The target was a MarR family transcriptional regulator from Actinospica.

Target sequence: MSEKITQDDAVEMLTSVGGIIRSIKHLYAEHEGIDHGAAVVLSMLYRLGPLRPSDISQACGLDLSTVSRYARTQEEAGRVAKVADPGDRRAHRLALTEAGIEHVYGLWHVRIENFRDLIAHWSPQDAHTLVHLVRRLAADLGQEQPIEMPELEQVRAAHQAALAETLPKGA

Starting binder: SLRERVKNEDMLFLLFYVIDQMDEQTEGDSEEEVYEKTREYLEENGLQGDNPILVDLIKIVVLEEQASR

Computed backbone of the complex, before any changes:
Amino acid sequence: MSEKITQDDAVEMLTSVGGIIRSIKHLYAEHEGIDHGAAVVLSMLYRLGPLRPSDISQACGLDLSTVSRYARTQEEAGRVAKVADPGDRRAHRLALTEAGIEHVYGLWHVRIENFRDLIAHWSPQDAHTLVHLVRRLAADLGQEQPIEMPELEQVRAAHQAALAETLPKGA
Amino acid sequence: SLRERVKNEDMLFLLFYVIDQMDEQTEGDSEEEVYEKTREYLEENGLQGDNPILVDLIKIVVLEEQASR
Repeated sequence: MSEKITQDDAVEMLTSVGGIIRSIKHLYAEHEGIDHGAAVVLSMLYRLGPLRPSDISQACGLDLSTVSRYARTQEEAGRVAKVADPGDRRAHRLALTEAGIEHVYGLWHVRIENFRDLIAHWSPQDAHTLVHLVRRLAADLGQEQPIEMPELEQVRAAHQAALAETLPKGA
Repeated sequence: SLRERVKNEDMLFLLFYVIDQMDEQTEGDSEEEVYEKTREYLEENGLQGDNPILVDLIKIVVLEEQASR
């Protein structure tokens, strides 16, 4: 009995993961208001709290002018605001407004609910087995912890505190 | 550090953004060219360009997008 996986199994695993990524991308690309660059900016603010545009640029590989353009668009949409940087008066941070927080939460929550609906006909045993196997694969690929979203009230507290120091718009 | 935290956080939207960039930049390229341009893009932007599995996954998605057109 062979104890090693076949080359065909390895190829099928990689191509299937690619197909899943593509399918997820298409599913969410049709959602109104999703621009992937904007979603990067909003999601980072959600997970990490208020950030300088330069921190976002450095972390994600988008140049500063691109980050600034996404930030301006999201500010015009009412999802982002500029706030003072406590460590450098010549700099600002971007913070999510309540509308921005709700937008990111909705992106994440709707995706989870849609996925639950998609596999609602699976047995609980099969779903649990898949979670286990996906976690094992992720660990072998170097991911040591699952992605965790901060609690919604923690997100609100961080951004609301920063917004209390918001520079006046057009003042 | 912020950079370490970002590397360990959910990168799904960043992955989709990179796929779009590579799809645009590699139209008509061979599989080998898509791989190499993706690796270079990731390295130039500090995004794990030395992870061949990540590069392969992006390449697979880009080639499938291009083949669907």

All structures and binding effects were computed, not measured.

The first round gave the binder methionine in place of Leu2, leucine in place of Phe16 and alanine in place of Ile19. On the target, Leu2 had touched Leu51 and Asp55; Phe16, Ile24, Lys25 and His36; and Ile19, Lys25. Bearing these swaps, the binder was predicted to bind far less strongly, and they were dropped. Leu16 reached the target's Tyr28 but lost Ile24, and Ala19 held nothing, so the smaller side chains probably left this helix poorly covered.

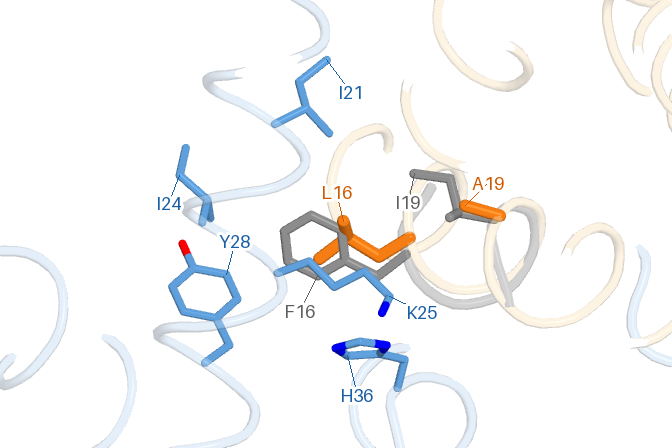
Leucine and alanine (orange) in place of Phe16 and Ile19 (gray), with target Ile24, Lys25, Tyr28 and His36 (blue). In every panel, a dashed line is a polar contact in that particular model; only those that persist from model to model count as bonds in the text.

Next came aspartate in place of Phe13, which lay against the target's Ala39, Val40, Ser43 and Leu107, and isoleucine in place of Glu65, which bonded to its Arg22 and His26. Due to these swaps, the predicted interaction was severely undermined. No reliable complex emerged; burying a charge and removing a salt bridge were both plausible causes.

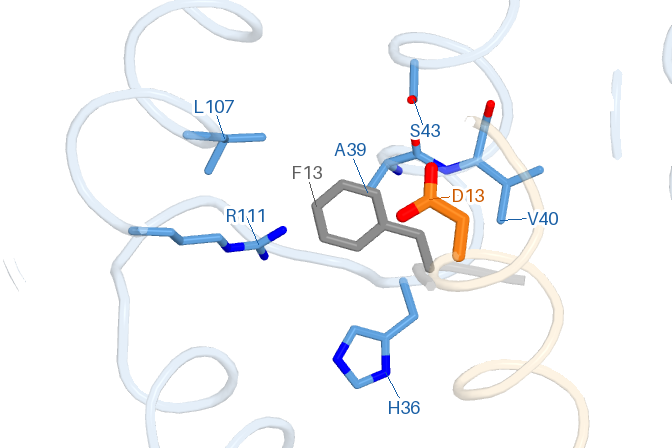
Aspartate in place of Phe13, overlaid on the parent pose near target Ala39, Val40 and Leu107.

Then came threonine in place of Glu9, which grazed the target, and tryptophan in place of Ile19, beside target Lys25. The pair seemed to hurt predicted binding badly. Thr9 met the target's Met44 and Arg47, and Trp19 its Ile21 and Lys25, but the binder's Val61 and Glu65 lost packing. Perhaps the bulky ring displaced their helix.

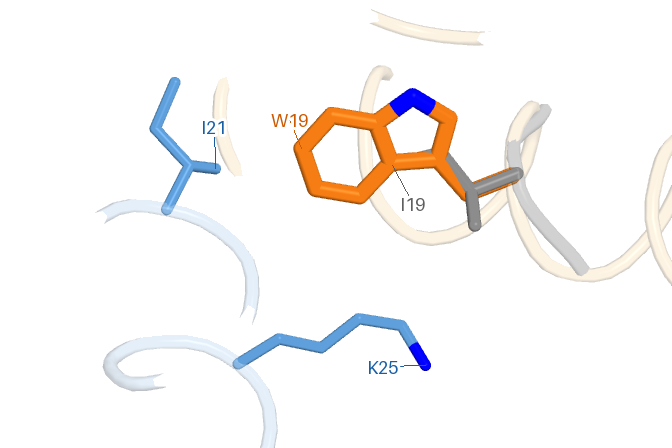
Tryptophan in place of Ile19, with target Ile21 and Lys25.

Round four put asparagine in place of Arg3, which touched target Gln58, and isoleucine in place of Val61, which touched target Gly18, Ile21 and Arg22. If you made these swaps, predicted binding roughly stayed put, and so did the parent sequence. Asn3 only brushed Gln58, while Ile61 kept valine's partners, suggesting room for a similarly branched side chain.

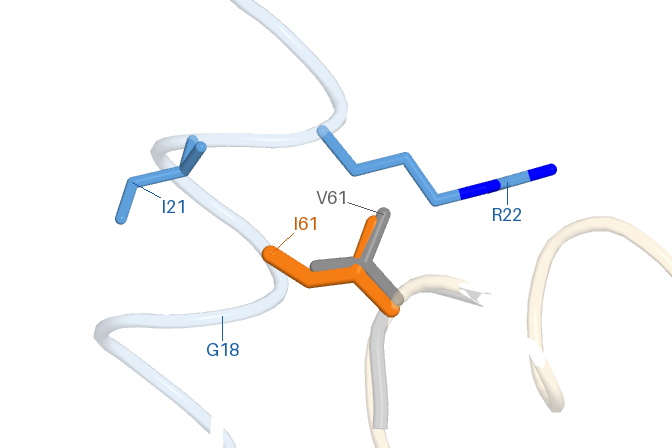
Isoleucine in place of Val61, with target Gly18, Ile21 and Arg22.

Round five tried tyrosine in place of Phe13, leucine in place of Ile19 and tyrosine in place of Leu57. The originals had covered the target's Val40 patch, its Lys25, and its Leu14 and Val17, respectively. Seemingly, the variant's computed affinity was far below the parent sequence's. Those contacts largely survived, and Tyr13 hydrogen-bonded to target Glu32 and Arg111, but the binder's Leu14, Tyr17 and Glu65 lost packing, possibly through a shifted fit.

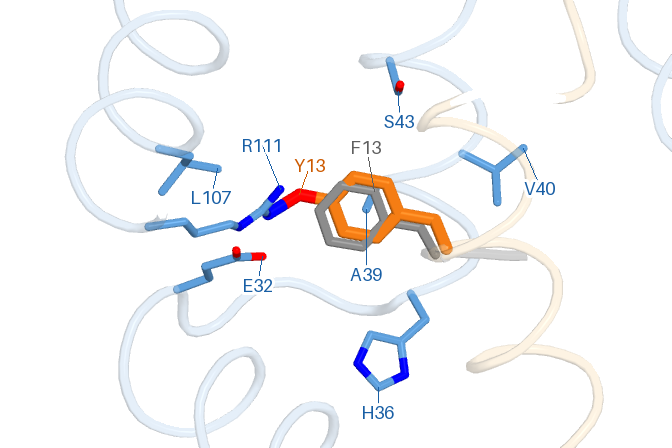
Tyrosine in place of Phe13, with target Glu32, Val40 and Arg111.

Next were glutamine in place of Arg5, which skimmed target Leu48, and glutamate in place of Asp10, which touched target Ile147. Bearing both, the binder was predicted to bind more strongly and became the parent sequence. Gln5 met the target's Leu48 and made a backbone hydrogen bond to its Arg47. Glu10 lay against the target's Ser43 and Met44 and formed a salt bridge with Arg47. Its longer reach may have helped, though neither swap was tested alone.

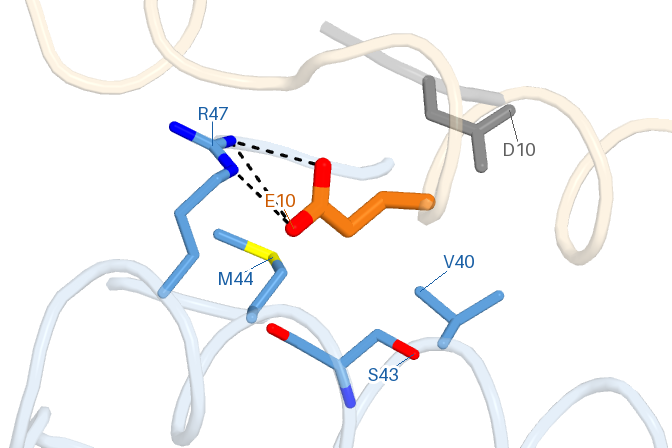
Glutamate in place of Asp10, with the old binder overlaid, near target Ser43, Met44 and Arg47.

Round seven brought isoleucine in place of Leu14, which rested on target Val40 and Cys60, and leucine in place of Ser68, which hydrogen-bonded to target Arg22. These swaps left the modelled interaction essentially undisturbed and were not kept. Ile14 packed similarly, and Leu68 gave up a hydrogen bond that was apparently dispensable.

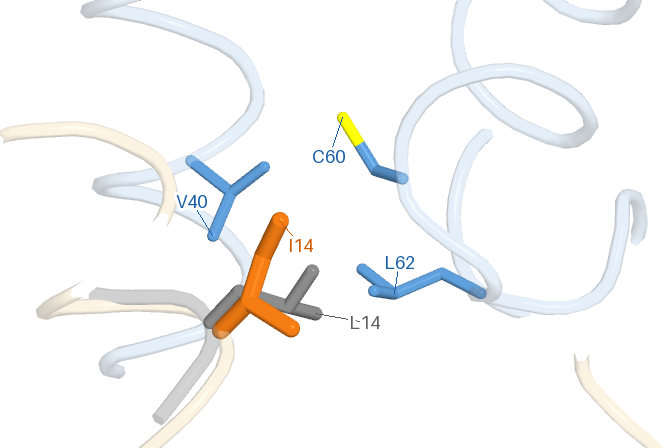
Isoleucine in place of Leu14, with target Val40, Cys60 and Leu62.

Then came serine in place of Gln5, partner of target Arg47 and Leu48, and tyrosine in place of Lys7, partner of target Arg47 and Gln145. The pair seemed not to matter for predicted binding and was set aside. Ser5 made no lasting contact and Tyr7 found target Gln143, hinting that Glu10 mattered more than Gln5 in the earlier gain.

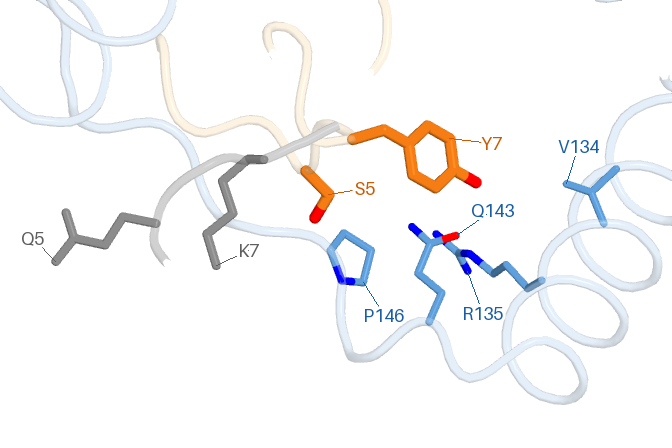
Serine and tyrosine in place of Gln5 and Lys7, with target Gln143 and Pro146.

Round nine put glutamine in place of Glu9, tyrosine in place of Phe13 and lysine in place of Glu65. The glutamates had paired with target Arg111 and Arg22, and Phe13 had touched target Tyr28, Ala39 and Val40. If you made these swaps, predicted binding went down sharply. The binder could not be placed reliably, perhaps because both arginines lost their acidic partners.

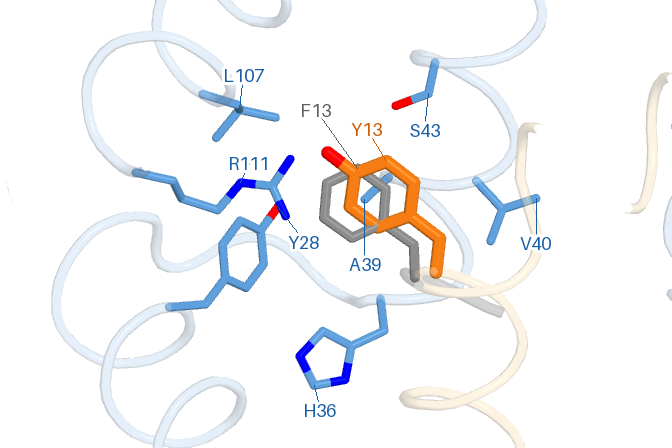
Tyrosine in place of Phe13, overlaid on the parent pose near target Tyr28, Ala39 and Val40.

Round ten tried serine in place of Lys7, asparagine in place of Leu47 and valine in place of Ile53. On the target, Lys7 had contacted Arg47 and Gln145, Leu47 had grazed Cys60, and Ile53 had touched Leu141. Seemingly, the variant's computed affinity was higher, and it became the parent sequence. Ser7 still met Arg47, Val53 still met Leu141, and Asn47 sat free. The binder's Glu10 gained hydrogen bonds to target Ser43 and the Met44 backbone, so the benefit may have been indirect.

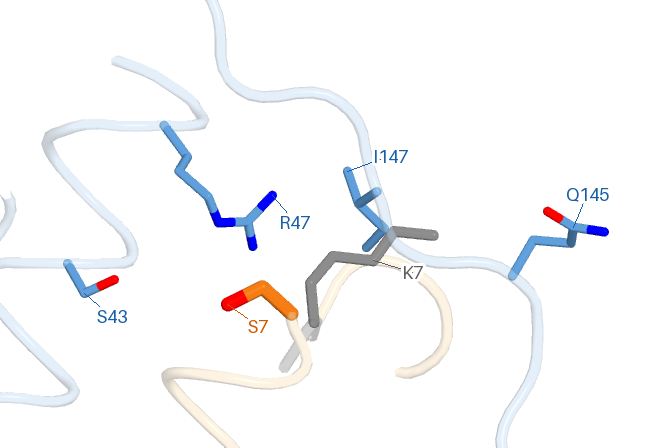
Serine in place of Lys7, with target Ser43, Arg47 and Gln145.

Next came arginine in place of Asn45, which skimmed target Gly61, and alanine in place of Ser68, which bonded to target Arg22. Bearing these, the binder was predicted to bind about as strongly, and neither was kept. Arg45 formed a salt bridge with target Asp63 while Ala68 lost the hydrogen bond; the effects were presumably small or offsetting.

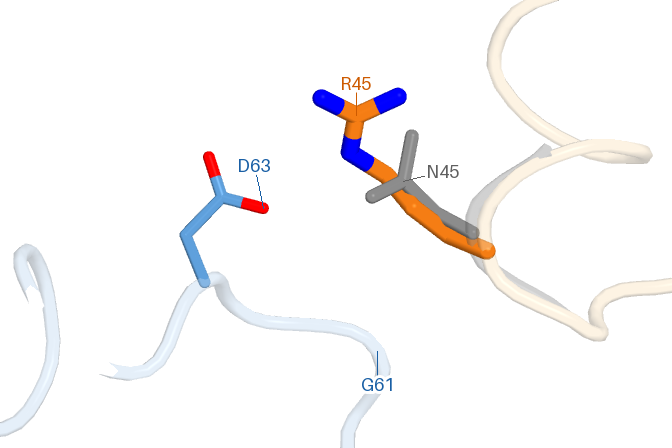
Arginine in place of Asn45, with target Gly61 and Asp63.

Arginine in place of Asn45, near target Gly61, returned alongside lysine in place of Glu43, which had no stable partner. The modelled interaction was again largely undisturbed, and the parent sequence stood. Lys43 stayed free, and Arg45 bridged to target Asp63, a pairing perhaps too exposed to water to add much.

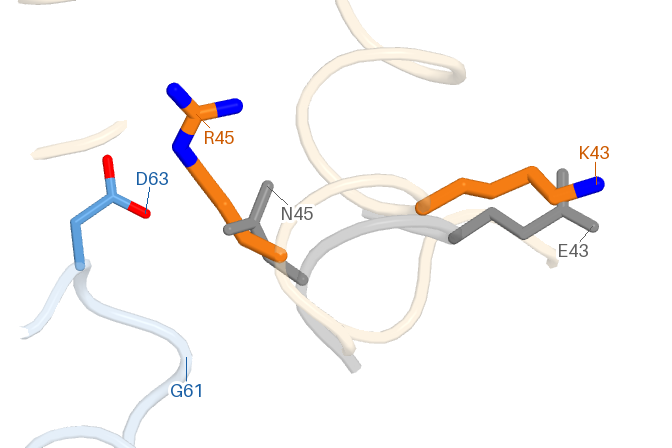
Lysine and arginine in place of Glu43 and Asn45, with target Gly61 and Asp63.

Round thirteen put methionine in place of Phe16, phenylalanine in place of Ile19 and tyrosine in place of Asp20. All had contacted target Lys25, Asp20 through a salt bridge, and Phe16 also touched target Ile21, Ile24, Tyr28 and His36. The set seemed to hurt predicted binding greatly. No dependable pose remained; losing both the Phe16 ring and the charge pair was a likely reason.

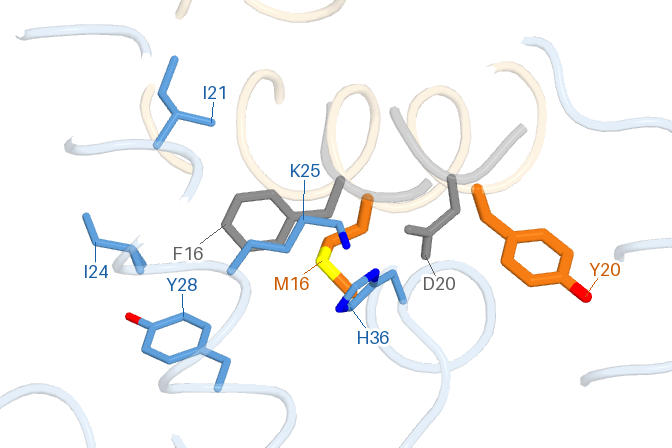
Methionine and tyrosine in place of Phe16 and Asp20, overlaid on the parent pose near target Ile24, Lys25 and His36.

Then came histidine in place of Asn47, which sat free, and alanine in place of Val61, which covered target Gly18, Ile21 and Arg22. If you made these swaps, predicted binding fell steeply. His47 hydrogen-bonded to the backbone of target Cys60, but Ala61 hardly reached the target and probably left a gap.

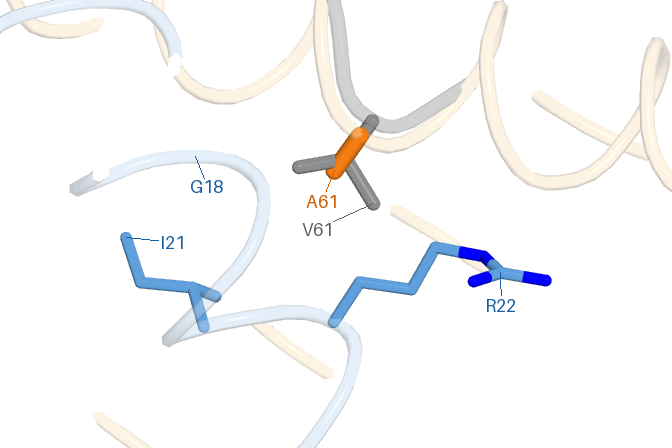
Alanine in place of Val61, with target Gly18, Ile21 and Arg22.

Round fifteen tried valine in place of Glu10, which bonded to target Ser43, Met44 and Arg47, and leucine in place of Phe16, which covered the patch around target Ile24. Seemingly, computed affinity was lower than the parent sequence's. Val10 kept the packing without the polar bonds, and Leu16 lost target Ile21 and Ile24. Either loss could have been responsible.

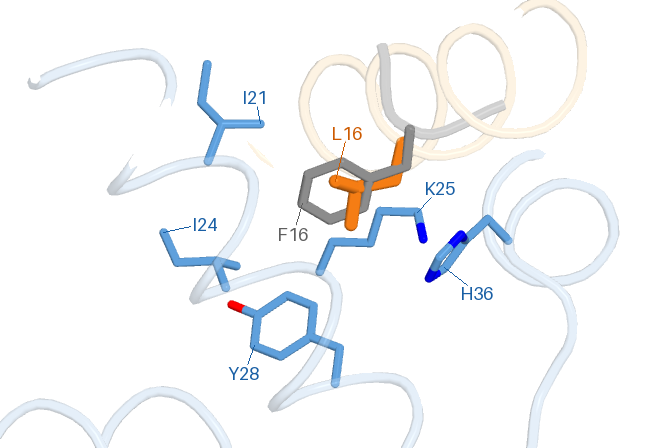
Leucine in place of Phe16, with target Ile21, Ile24 and Tyr28.

Next were aspartate in place of Glu4, arginine in place of Asn45 and alanine in place of Ser68. Glu4 and Asn45 had brushed target Ile147 and Gly61, and Ser68 had bonded to target Arg22. Bearing these swaps, the binder had about the same predicted strength, and none was kept. Arg45 leaned on Gly61 while the others only grazed the target, suggesting peripheral positions.

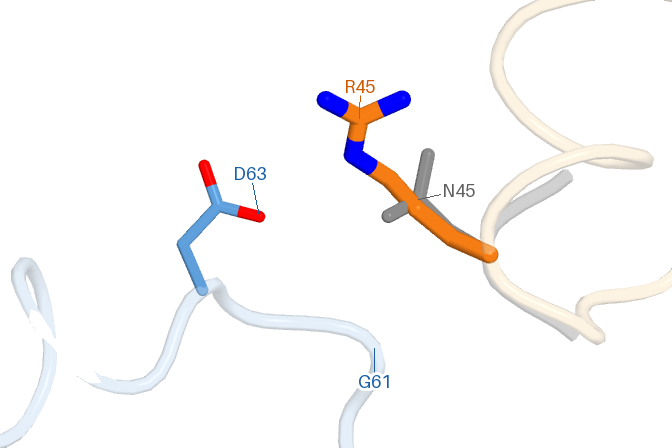
Arginine in place of Asn45, beside target Gly61 and Asp63.

Round seventeen put alanine in place of Leu2, serine in place of Asp20 and phenylalanine in place of Leu57. On the target, Leu2 had touched Asp55 and Ala59, Asp20 had paired with Lys25, and Leu57 had covered Leu14 and Val17. Due to these swaps, the predicted interaction was badly undermined. With no trustworthy complex, lost contacts or crowding by the ring could only be suspected.

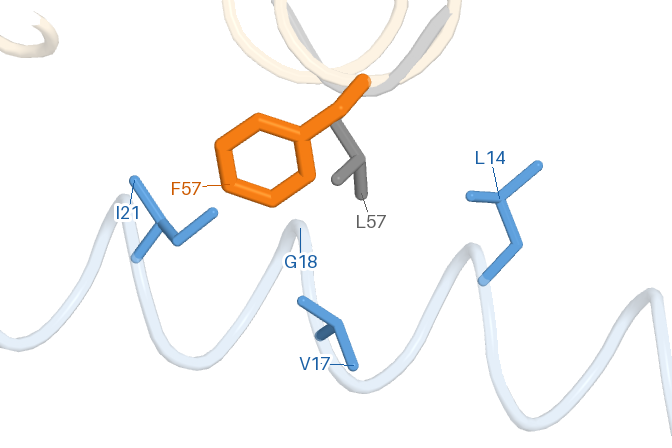
Phenylalanine in place of Leu57, overlaid on the parent pose near target Leu14 and Val17.

Then came phenylalanine in place of Leu2, leucine in place of Val61 and aspartate in place of Glu65. The originals had met the target's Asp55 and Ala59, its Gly18 patch, and its Arg22 and His26, respectively. The set seemed to hurt predicted binding severely. Phe2 touched target Leu51 and Asp55, Leu61 kept only Gly18, and Asp65 lost its salt bridge and hydrogen bond. Leucine's branching probably fitted poorly, and aspartate was likely too short.

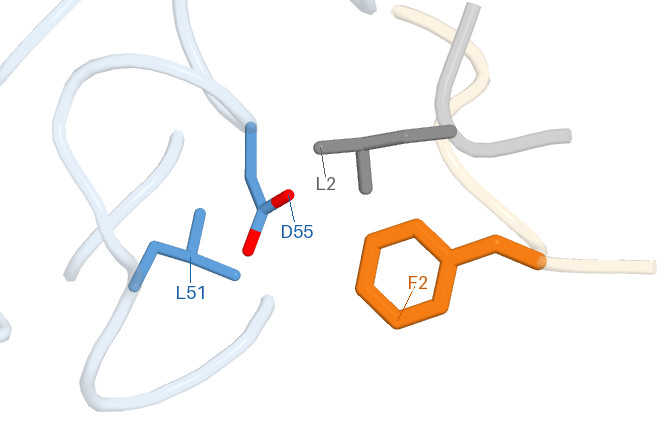
Phenylalanine in place of Leu2, with the old binder overlaid, near target Leu51 and Asp55.

Round nineteen tried glutamate in place of Gln5, tryptophan in place of Glu9 and leucine in place of Ile60. On the target, Gln5 had met Arg47 and Leu48, Glu9 had met Trp108 and Arg111, and Ile60 had touched Leu14. If you made these swaps, predicted binding went down. Glu5 lost Leu48, and Leu60 packed as before. Trp9 lay against target Trp108 and Ile112, which may not have repaid the lost salt bridge to Arg111.

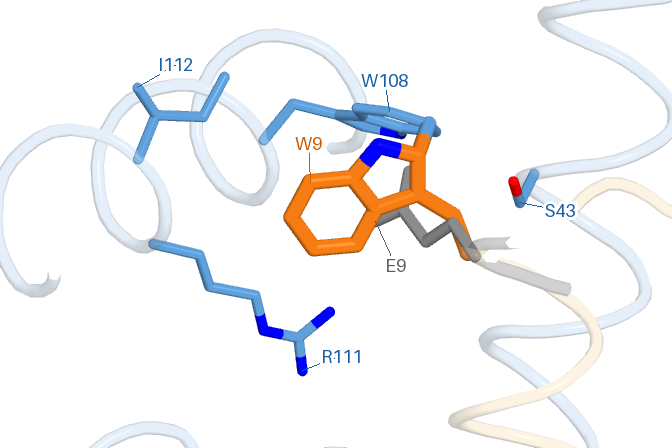
Tryptophan in place of Glu9, with target Trp108, Arg111 and Ile112.

The best predicted design came from round ten and carried Gln5, Ser7, Glu10, Asn47 and Val53: SLREQVSNEEMLFLLFYVIDQMDEQTEGDSEEEVYEKTREYLEENGNQGDNPVLVDLIKIVVLEEQASR

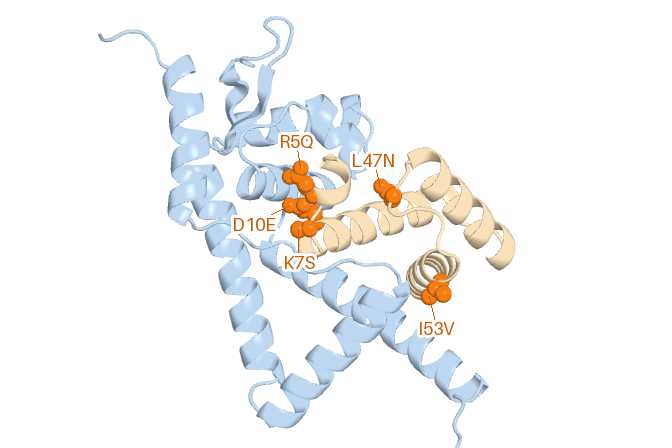
The final complex, with the target pale blue, the binder pale orange and the changed side chains as orange spheres.

Because swaps always came in groups, the lessons for single positions remained inferences. The predictions favored a closely fitted hydrophobic core on the binder: phenylalanines at 13 and 16, leucine or isoleucine at 14, isoleucine at 19, leucine at 57, and valine or isoleucine at 61. Around it they favored acids that reached the target's basic residues, with Glu9, Glu10, Asp20 and Glu65 meeting Arg111, Arg47, Lys25 and Arg22, respectively. Binder positions 45 and 68 tolerated change. The predictions went against designs that shrank the phenylalanines or made them polar, put rings at 19 or 57, used alanine or leucine at 61, or shortened, neutralized or reversed those acids.